The starting design was a 64-residue minibinder directed against an Fe-S oxidoreductase from Spirochaetota. No binding was measured, and every structure and outcome described here was computed.

Target sequence: MDSSFWSNGLRFECARCSACCRLEPGFVFLSASDFERLLHHSGLAFRQFIDTFITTVDIGTGLALSLKEKANYDCILWGANGCTAYEARPVQCSTYPFWQGVIETPEDWERESKDCPGIGKGSLVSAEVIGERLWQKRANQALIIAYDVALESIDEDTLLGRSRIIANATDTSQAPE

Starting binder sequence: NILERFMDLMNRRSFKTQMERFVDNLEEILEEIDDASPEEVEEYLREIYSMARLLYSYYKKYRR

Co-folded model of the target and the binder:
Amino acid sequence: MDSSFWSNGLRFECARCSACCRLEPGFVFLSASDFERLLHHSGLAFRQFIDTFITTVDIGTGLALSLKEKANYDCILWGANGCTAYEARPVQCSTYPFWQGVIETPEDWERESKDCPGIGKGSLVSAEVIGERLWQKRANQALIIAYDVALESIDEDTLLGRSRIIANATDTSQAPE
Amino acid sequence: NILERFMDLMNRRSFKTQMERFVDNLEEILEEIDDASPEEVEEYLREIYSMARLLYSYYKKYRR
């Protein structure tokens, strides 16, 4: 990826608008590491944690794990004082807005600024920090389970030992044909 | 890959925005298609299928 657009850093400061957590539907995809960190933070048993916070999303090659939402589309982890798991935030949340699709061009950055008032504000985030966020995001692979796996009965070792649906699950054999 | 990039962008935005992102990814694939091997074409098609399925999953949230 060409880093010339952000090679001198980008300004960003969270405006605390809660747009990333509230009122519109969305997905917060979880890696195995994200899952473990949230599970530990919650203090819940594995089964209770899944039942309370986790849903699946059909992505055509399997089911990606995502955080649940409340009936009004708020993230299940958002509360009166902000994110209730702020210290354990999924990498998706902690690296925003420094995602490849957001910072690739000035046009992408400007487009995102229409939805995030913190973009272009506050202190300069150095190119070194931006690069670290991009690397974290790229390395953070969403948990995807096979369609025939029952989330409601899977055990912890099986789930986390299957941190990615294997290459044959990304093959069209599971697609409708 | 293109699917992972698309999944990254499934944050809380309008459905029209998500459709625009899908079109951008299709345009990128189209630019590559003339030079793609049969195996690369199959992979592009799998990615397109997955992006469309993800869009459908996203849209269903609006319909509930």

The binder had three helices and met the target mainly through the first helix, the loop after it and the third helix. In the first helix, Met7 rested against target Phe29 and Ile59, and Asp8 paired with target Lys137. In the loop, Met10 formed a backbone hydrogen bond with target Phe27, Arg12 reached toward target Cys20, Glu24 and Glu69, and Arg13 paired with target Glu112 and Asp115. The third helix lay across two stretches of the target, Pro25 to Phe27 and Asp58 to Gly60.

Each design introduced mutations into the best binder found up to that point, called the template, and was compared with it.

## Design 1

The variant combining tyrosine 49 to leucine with lysine 61 to proline was predicted to bind far more weakly than the template. It could not be placed reliably on the target. Binder Tyr49 had touched target Gly60, while Lys61 had lain against target Pro25 and Phe27 and formed a salt bridge with Glu69. Proline lacks that charge and tends to break helices, which made it the likelier cause, although the mutations were not separated.

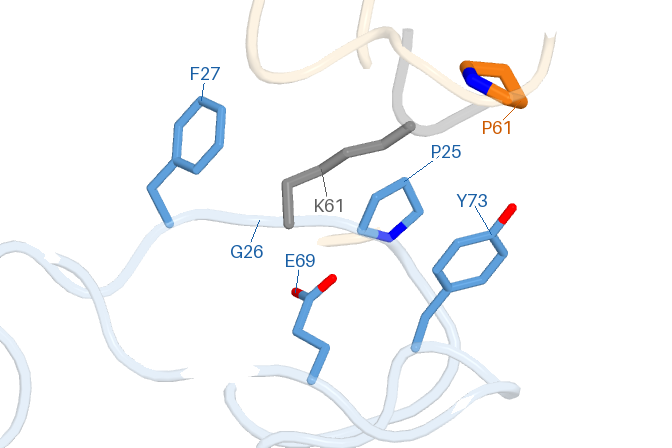
Lysine 61 to proline, overlaid on the template's pose near target Pro25, Phe27 and Glu69, with the old side chain in gray, the new one in orange and target residues in blue. Here and below, any dashes link polar atoms that lie close in one sampled model; only those that persist from model to model count as bonds in the text.

## Design 2

In a word, the predicted effect of glutamate 4 to aspartate was neutral. Neither side chain made lasting contact with the target from this position in the first helix, and the charge was conserved. A distant contact between binder Arg64 and target Tyr73 disappeared at no evident cost. The template was retained.

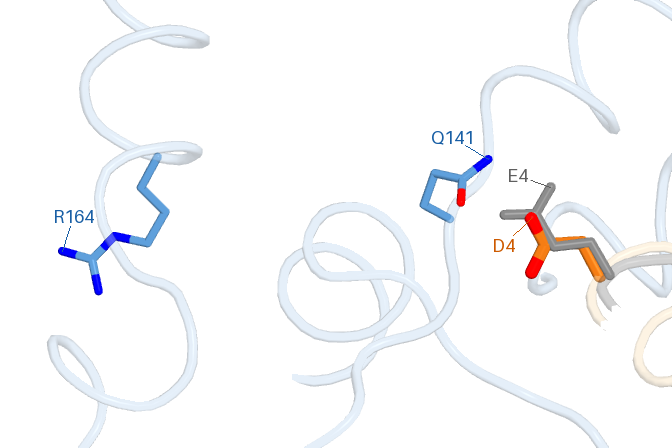
Glutamate 4 to aspartate, shown with target Gln141 and Arg164.

## Design 3

The binder with serine 57 to threonine was a comparable predicted hit to the template. Both residues hydrogen-bonded from the third helix to the backbone of target Asp58, so threonine apparently preserved what serine had supplied. New interactions elsewhere, including a salt bridge from binder Asp24 to target Arg111, brought no net benefit, and the mutation was not kept.

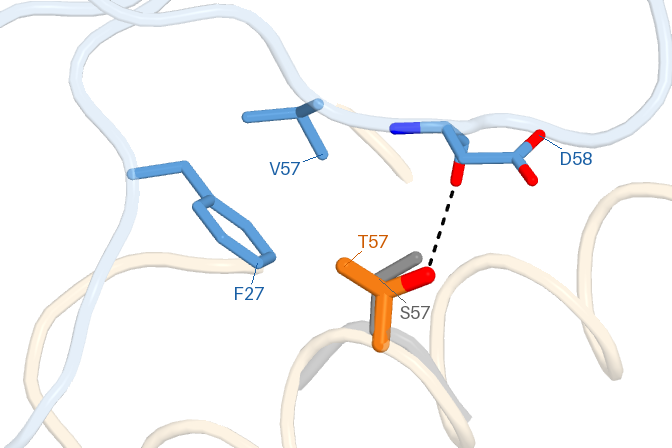
Serine 57 to threonine, shown with target Phe27, Val57 and Asp58.

## Design 4

For the leucine 54 to glutamate variant, computed binding was much weaker than that of the template. No dependable binding pose emerged. Binder Leu54 had projected from the third helix onto the aromatic ring of target Phe27. Glutamate probably suited this nonpolar surface poorly, since burying a carboxylate without a partner carries a large desolvation cost.

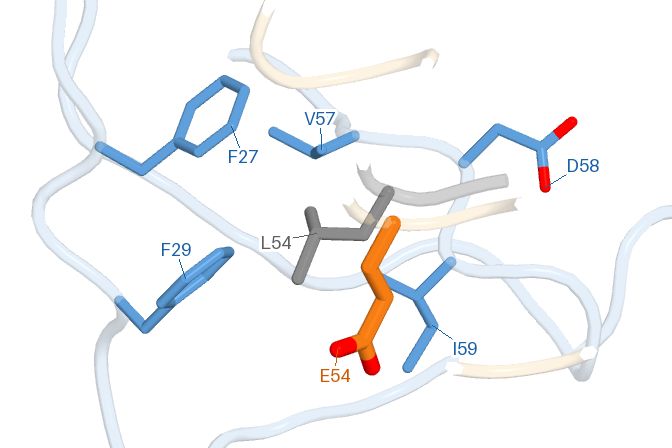
Leucine 54 to glutamate, overlaid on the template's pose near target Phe27, Phe29 and Ile59.

## Design 5

Arginine 46 to lysine together with arginine 53 to aspartate was, in short, predicted to be worse. Position 46 had no steady contact with either side chain. Binder Arg53, however, had lain along target Asp58, Ile59 and Gly60 and formed a salt bridge with Asp58. Aspartate kept only the Gly60 contact and brought a like charge close to Asp58, while binder Tyr49 lost touch with Gly60. Replacing attraction with repulsion was the plausible explanation, though it was not tested alone.

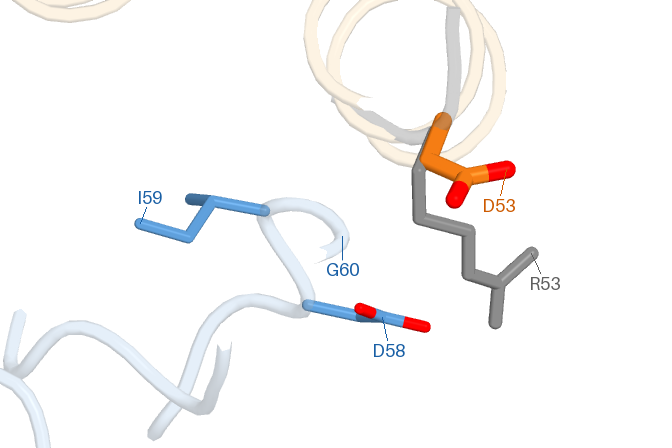
Arginine 53 to aspartate, shown with target Asp58, Ile59 and Gly60.

## Design 6

The binder with arginine 12 to isoleucine was a far weaker predicted hit than the template. Its position on the target became uncertain. From the binder's loop, Arg12 had hydrogen-bonded to the backbone of target Cys20, Glu24 and Tyr73 and paired with Glu69. The short, nonpolar isoleucine side chain could offer none of these interactions, suggesting that the arginine served as an anchor.

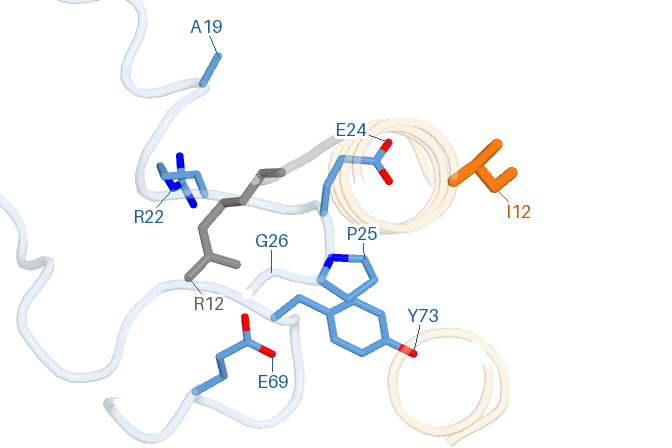
Arginine 12 to isoleucine, overlaid on the template's pose near target Glu24, Glu69 and Tyr73.

## Design 7

The variant carrying arginine 5 to lysine and asparagine 11 to histidine was predicted to bind more strongly than the template. Binder Arg5 had made no steady contact, whereas Lys5 lay against target Gln100 and Gly101 and formed a salt bridge with Glu104. In the loop, His11 kept the asparagine's contact with target Trp99, added one with Tyr96 and hydrogen-bonded to Glu112. Binder Asp24 also paired with target Arg111. Either the lysine's charge pairing or the histidine's fit among aromatic rings could have contributed. This design became the template.

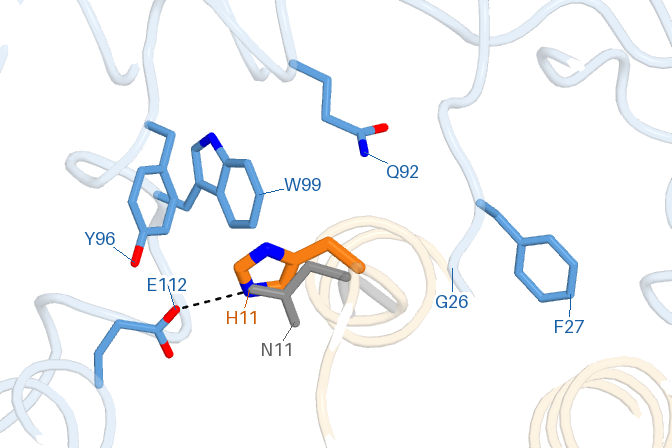
Asparagine 11 to histidine, shown with target Tyr96, Trp99 and Glu112.

## Design 8

The one-word prediction for serine 50 to leucine was better. Binder Ser50 had hydrogen-bonded from the third helix to the backbone of target Ile59. Leucine gave up that bond and settled against target Gly60 and Thr61. Binder Leu54 gained contact with target Ile59, and binder Tyr58 with target Gly26, although binder Tyr49 lost its contact with Gly60. Broader nonpolar packing appeared to outweigh the hydrogen bond, and the mutation was carried into the template.

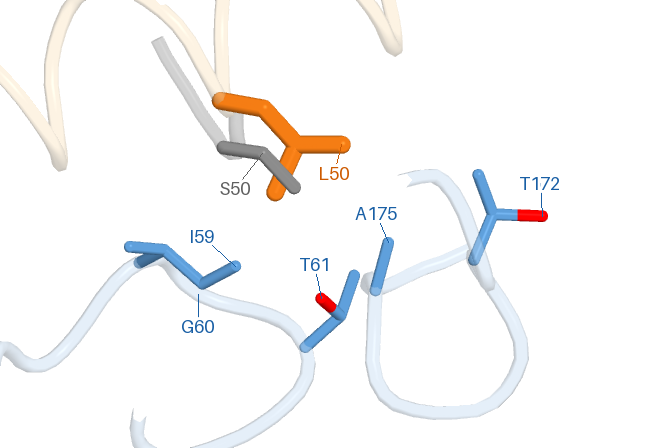
Serine 50 to leucine, shown with target Ile59, Gly60 and Thr61.

## Design 9

The binder with lysine 5 to glutamate and leucine 50 to lysine was a much weaker predicted hit than the template. Binder Glu5 only grazed target Gly101, having lost the Gln100 contact and the salt bridge to Glu104. Binder Lys50 still reached target Gly60 and Thr61, but the contacts that Leu54 and Tyr58 had gained in design 8 disappeared. Both the charge reversal near an acidic residue and the charge added to a packing site could have been responsible.

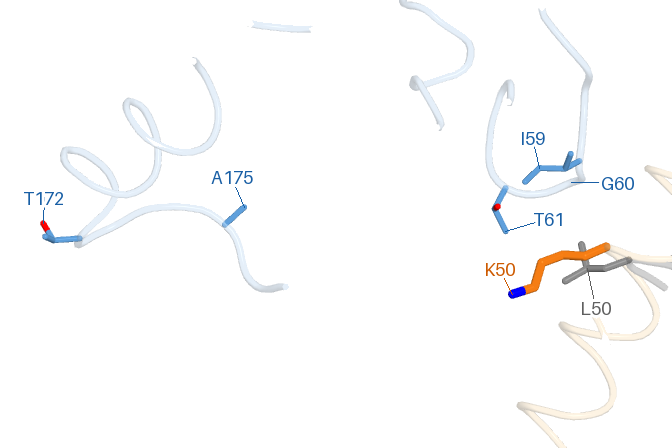
Leucine 50 to lysine, shown with target Ile59, Gly60 and Thr61.

## Design 10

For the variant pairing methionine 7 to glutamine with tyrosine 58 to lysine, modelled binding fell far below that of the template. The binder shifted on the target. Its Gln7 kept contact with target Phe29 but exchanged Ile59 for Lys137. Its Lys58 remained against target Pro25 and Gly26 but lost the tyrosine's contact with Phe27 and its hydrogen bond to the Pro25 backbone. Binder Lys5 also came away from the target. Both mutations reduced hydrophobic surface, and this design could not apportion the loss between them.

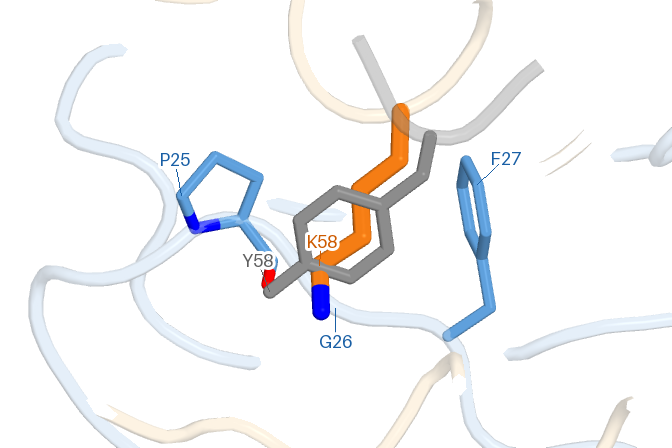
Tyrosine 58 to lysine, shown with target Pro25, Gly26 and Phe27.

## Design 11

Put briefly, arginine 12 to glutamate was predicted to be far worse. Binder Arg12 had occupied a site lined by target Cys20, Cys21, Arg22, Glu24, Glu69 and Cys75. Glutamate lost these contacts and lay near the like charge of target Glu112. The neighboring binder residues suffered too, as His11 lost target Tyr96 and Glu112, and Arg13 lost its hydrogen bond to Tyr96. Together with design 6, this suggested that the site needed a long, positively charged hydrogen-bond donor.

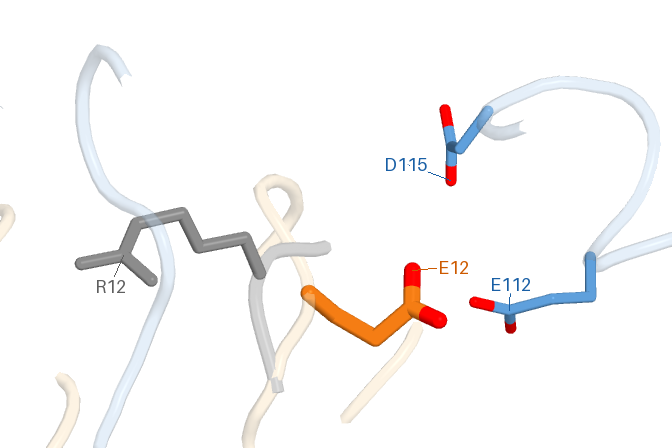
Arginine 12 to glutamate, with the template overlaid on the new pose near target Glu112 and Asp115.

## Design 12

The binder with histidine 11 to phenylalanine and leucine 54 to tyrosine was a weaker predicted hit than the template. Binder Phe11 kept target Tyr96 and Trp99 and reached Cys20 and Gln92, but could not hydrogen-bond to Glu112. Binder Tyr54 retained target Phe27 and lost Ile59. The binder moved, gaining contacts along its first helix while losing those of Lys5. One or both of the larger rings may have been too bulky for the previous fit.

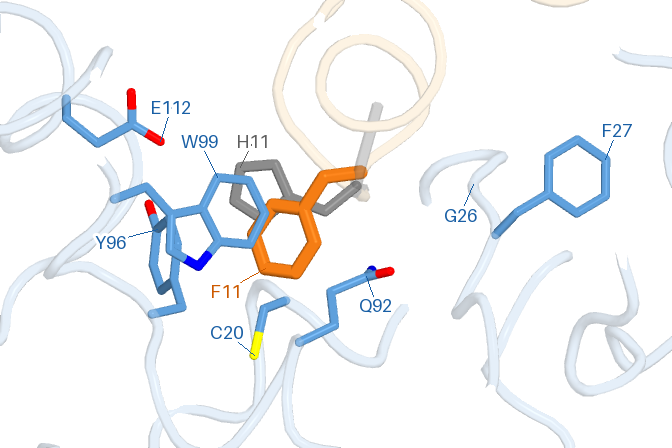
Histidine 11 to phenylalanine, shown with target Cys20, Gln92, Tyr96, Trp99 and Glu112.

## Design 13

With methionine 7 to glutamine alone, predicted binding was far weaker than that of the template. Binder Met7 had rested on target Phe29 and Ile59, whereas glutamine left both and touched Gln92. Binder Lys5 again lost its contacts, including the salt bridge to target Glu104. Because the two side chains are similar in length, the result suggested that methionine's nonpolar character helped seat the first helix. This mutation could by itself account for the large loss in design 10, leaving the effect of lysine at position 58 unresolved.

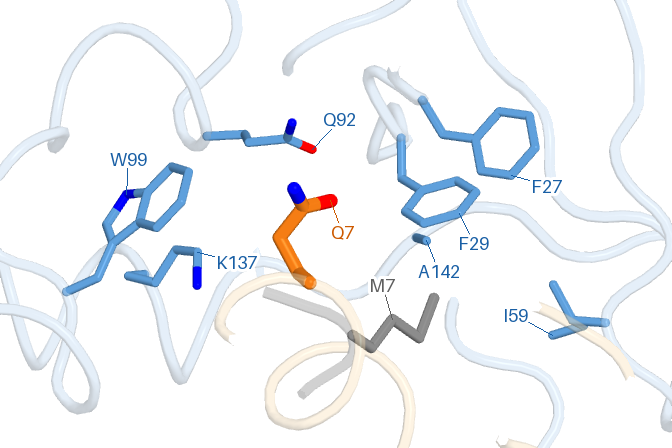
Methionine 7 to glutamine, shown with target Phe29, Ile59 and Gln92.

## Design 14

Serine 14 to proline could be summed up as better, according to the prediction. Binder Ser14 had only brushed target Glu24, and proline made similarly faint contact with Glu24 and Asp115, so the contacts did not explain the gain. Proline restricts backbone motion and may have steadied the loop that presents Arg12 and Arg13. This design became the template.

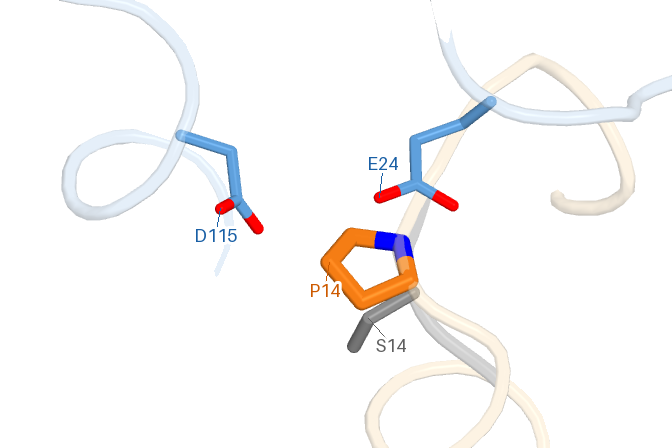
Serine 14 to proline, shown with target Glu24 and Asp115.

## Design 15

The binder with aspartate 8 to glutamine and lysine 61 to histidine was a weaker predicted hit than the template. Binder Gln8 still touched target Lys137 but no longer formed a salt bridge. Binder His61 stayed against target Pro25 and Phe27 and hydrogen-bonded to the Gly26 backbone, while the salt bridge to Glu69 became a hydrogen bond. Nearby, binder Tyr58 and Tyr62 lost packing against target Pro25 and Tyr73, respectively. The loss of charge pairing offered a likely reason, but neither mutation was isolated.

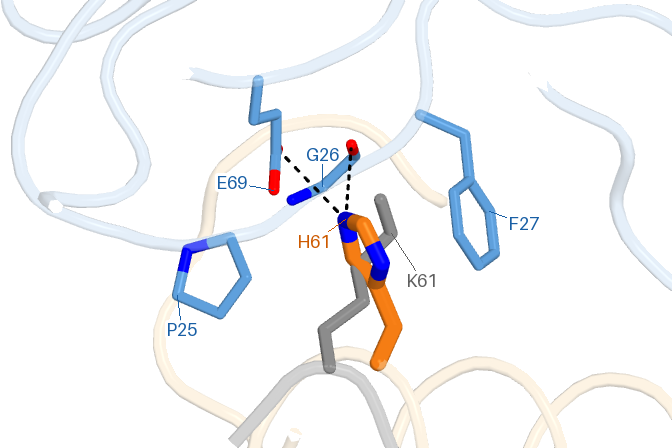
Lysine 61 to histidine, shown with target Pro25, Gly26, Phe27 and Glu69.

## Design 16

For the histidine 11 to isoleucine variant, computed binding was on par with that of the template. Isoleucine kept the contacts with target Tyr96 and Trp99 without the hydrogen bond to Glu112, and binder Leu9 moved from target Gly101 to Trp99. The hydrogen bond therefore seemed dispensable when contact with the aromatic rings was maintained. Histidine was retained.

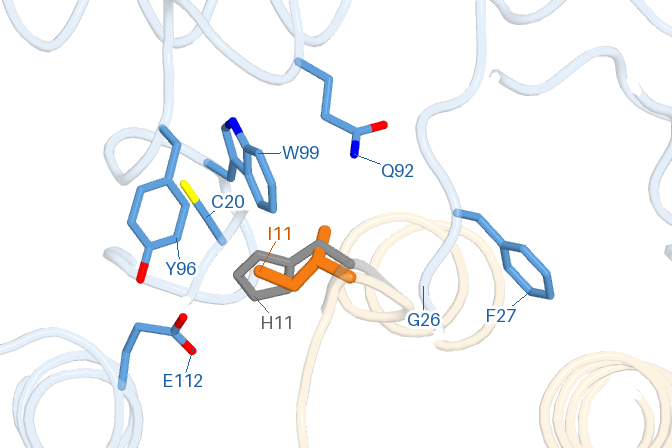
Histidine 11 to isoleucine, shown with target Tyr96, Trp99 and Glu112.

## The final design and the target's preferences

The best binder overall was design 14, which carried arginine 5 to lysine, asparagine 11 to histidine, serine 14 to proline and serine 50 to leucine. It was predicted to bind far better than the starting design, with a confidently modelled interface.

Final binder sequence: NILEKFMDLMHRRPFKTQMERFVDNLEEILEEIDDASPEEVEEYLREIYLMARLLYSYYKKYRR

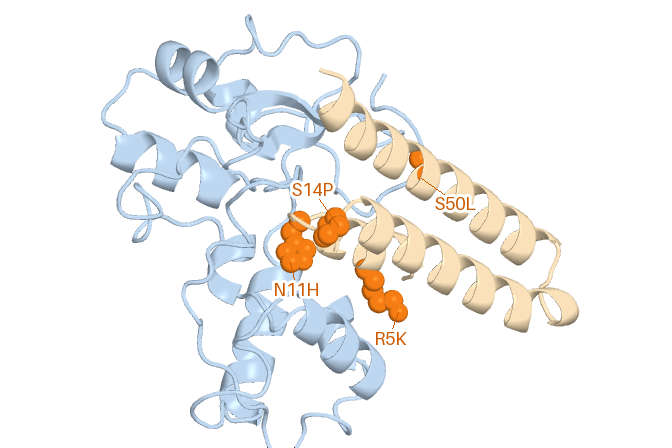
The final complex, with the target in pale blue, the binder in pale orange and side chains that differ from the start as orange spheres.

The predictions favored a binder that supplied positive charge to the target's acidic residues and nonpolar side chains to the surface around target Phe27, Phe29 and Ile59. Single mutations gave the clearest support to binder Arg12, held by target Glu69 and nearby backbone, and to the hydrophobic Met7 and Leu54. Leucine was preferred to serine at binder position 50, and proline to serine at loop position 14. Position 11 accepted histidine or isoleucine against target Tyr96 and Trp99, and position 57 accepted either serine or threonine.

Paired mutations gave less direct support to binder Lys5, Arg53 and Lys61, facing target Glu104, Asp58 and Glu69, and to binder Asp8, facing target Lys137. Binder Arg13 and Tyr58 also made extensive contacts, but their individual contributions were not established. The predictions argued most clearly against replacing Arg12 or putting polar side chains at positions 7 and 54. More tentatively, they disfavored acidic residues opposite the target's carboxylates, proline within the third helix, and larger aromatic rings at positions 11 and 54 together.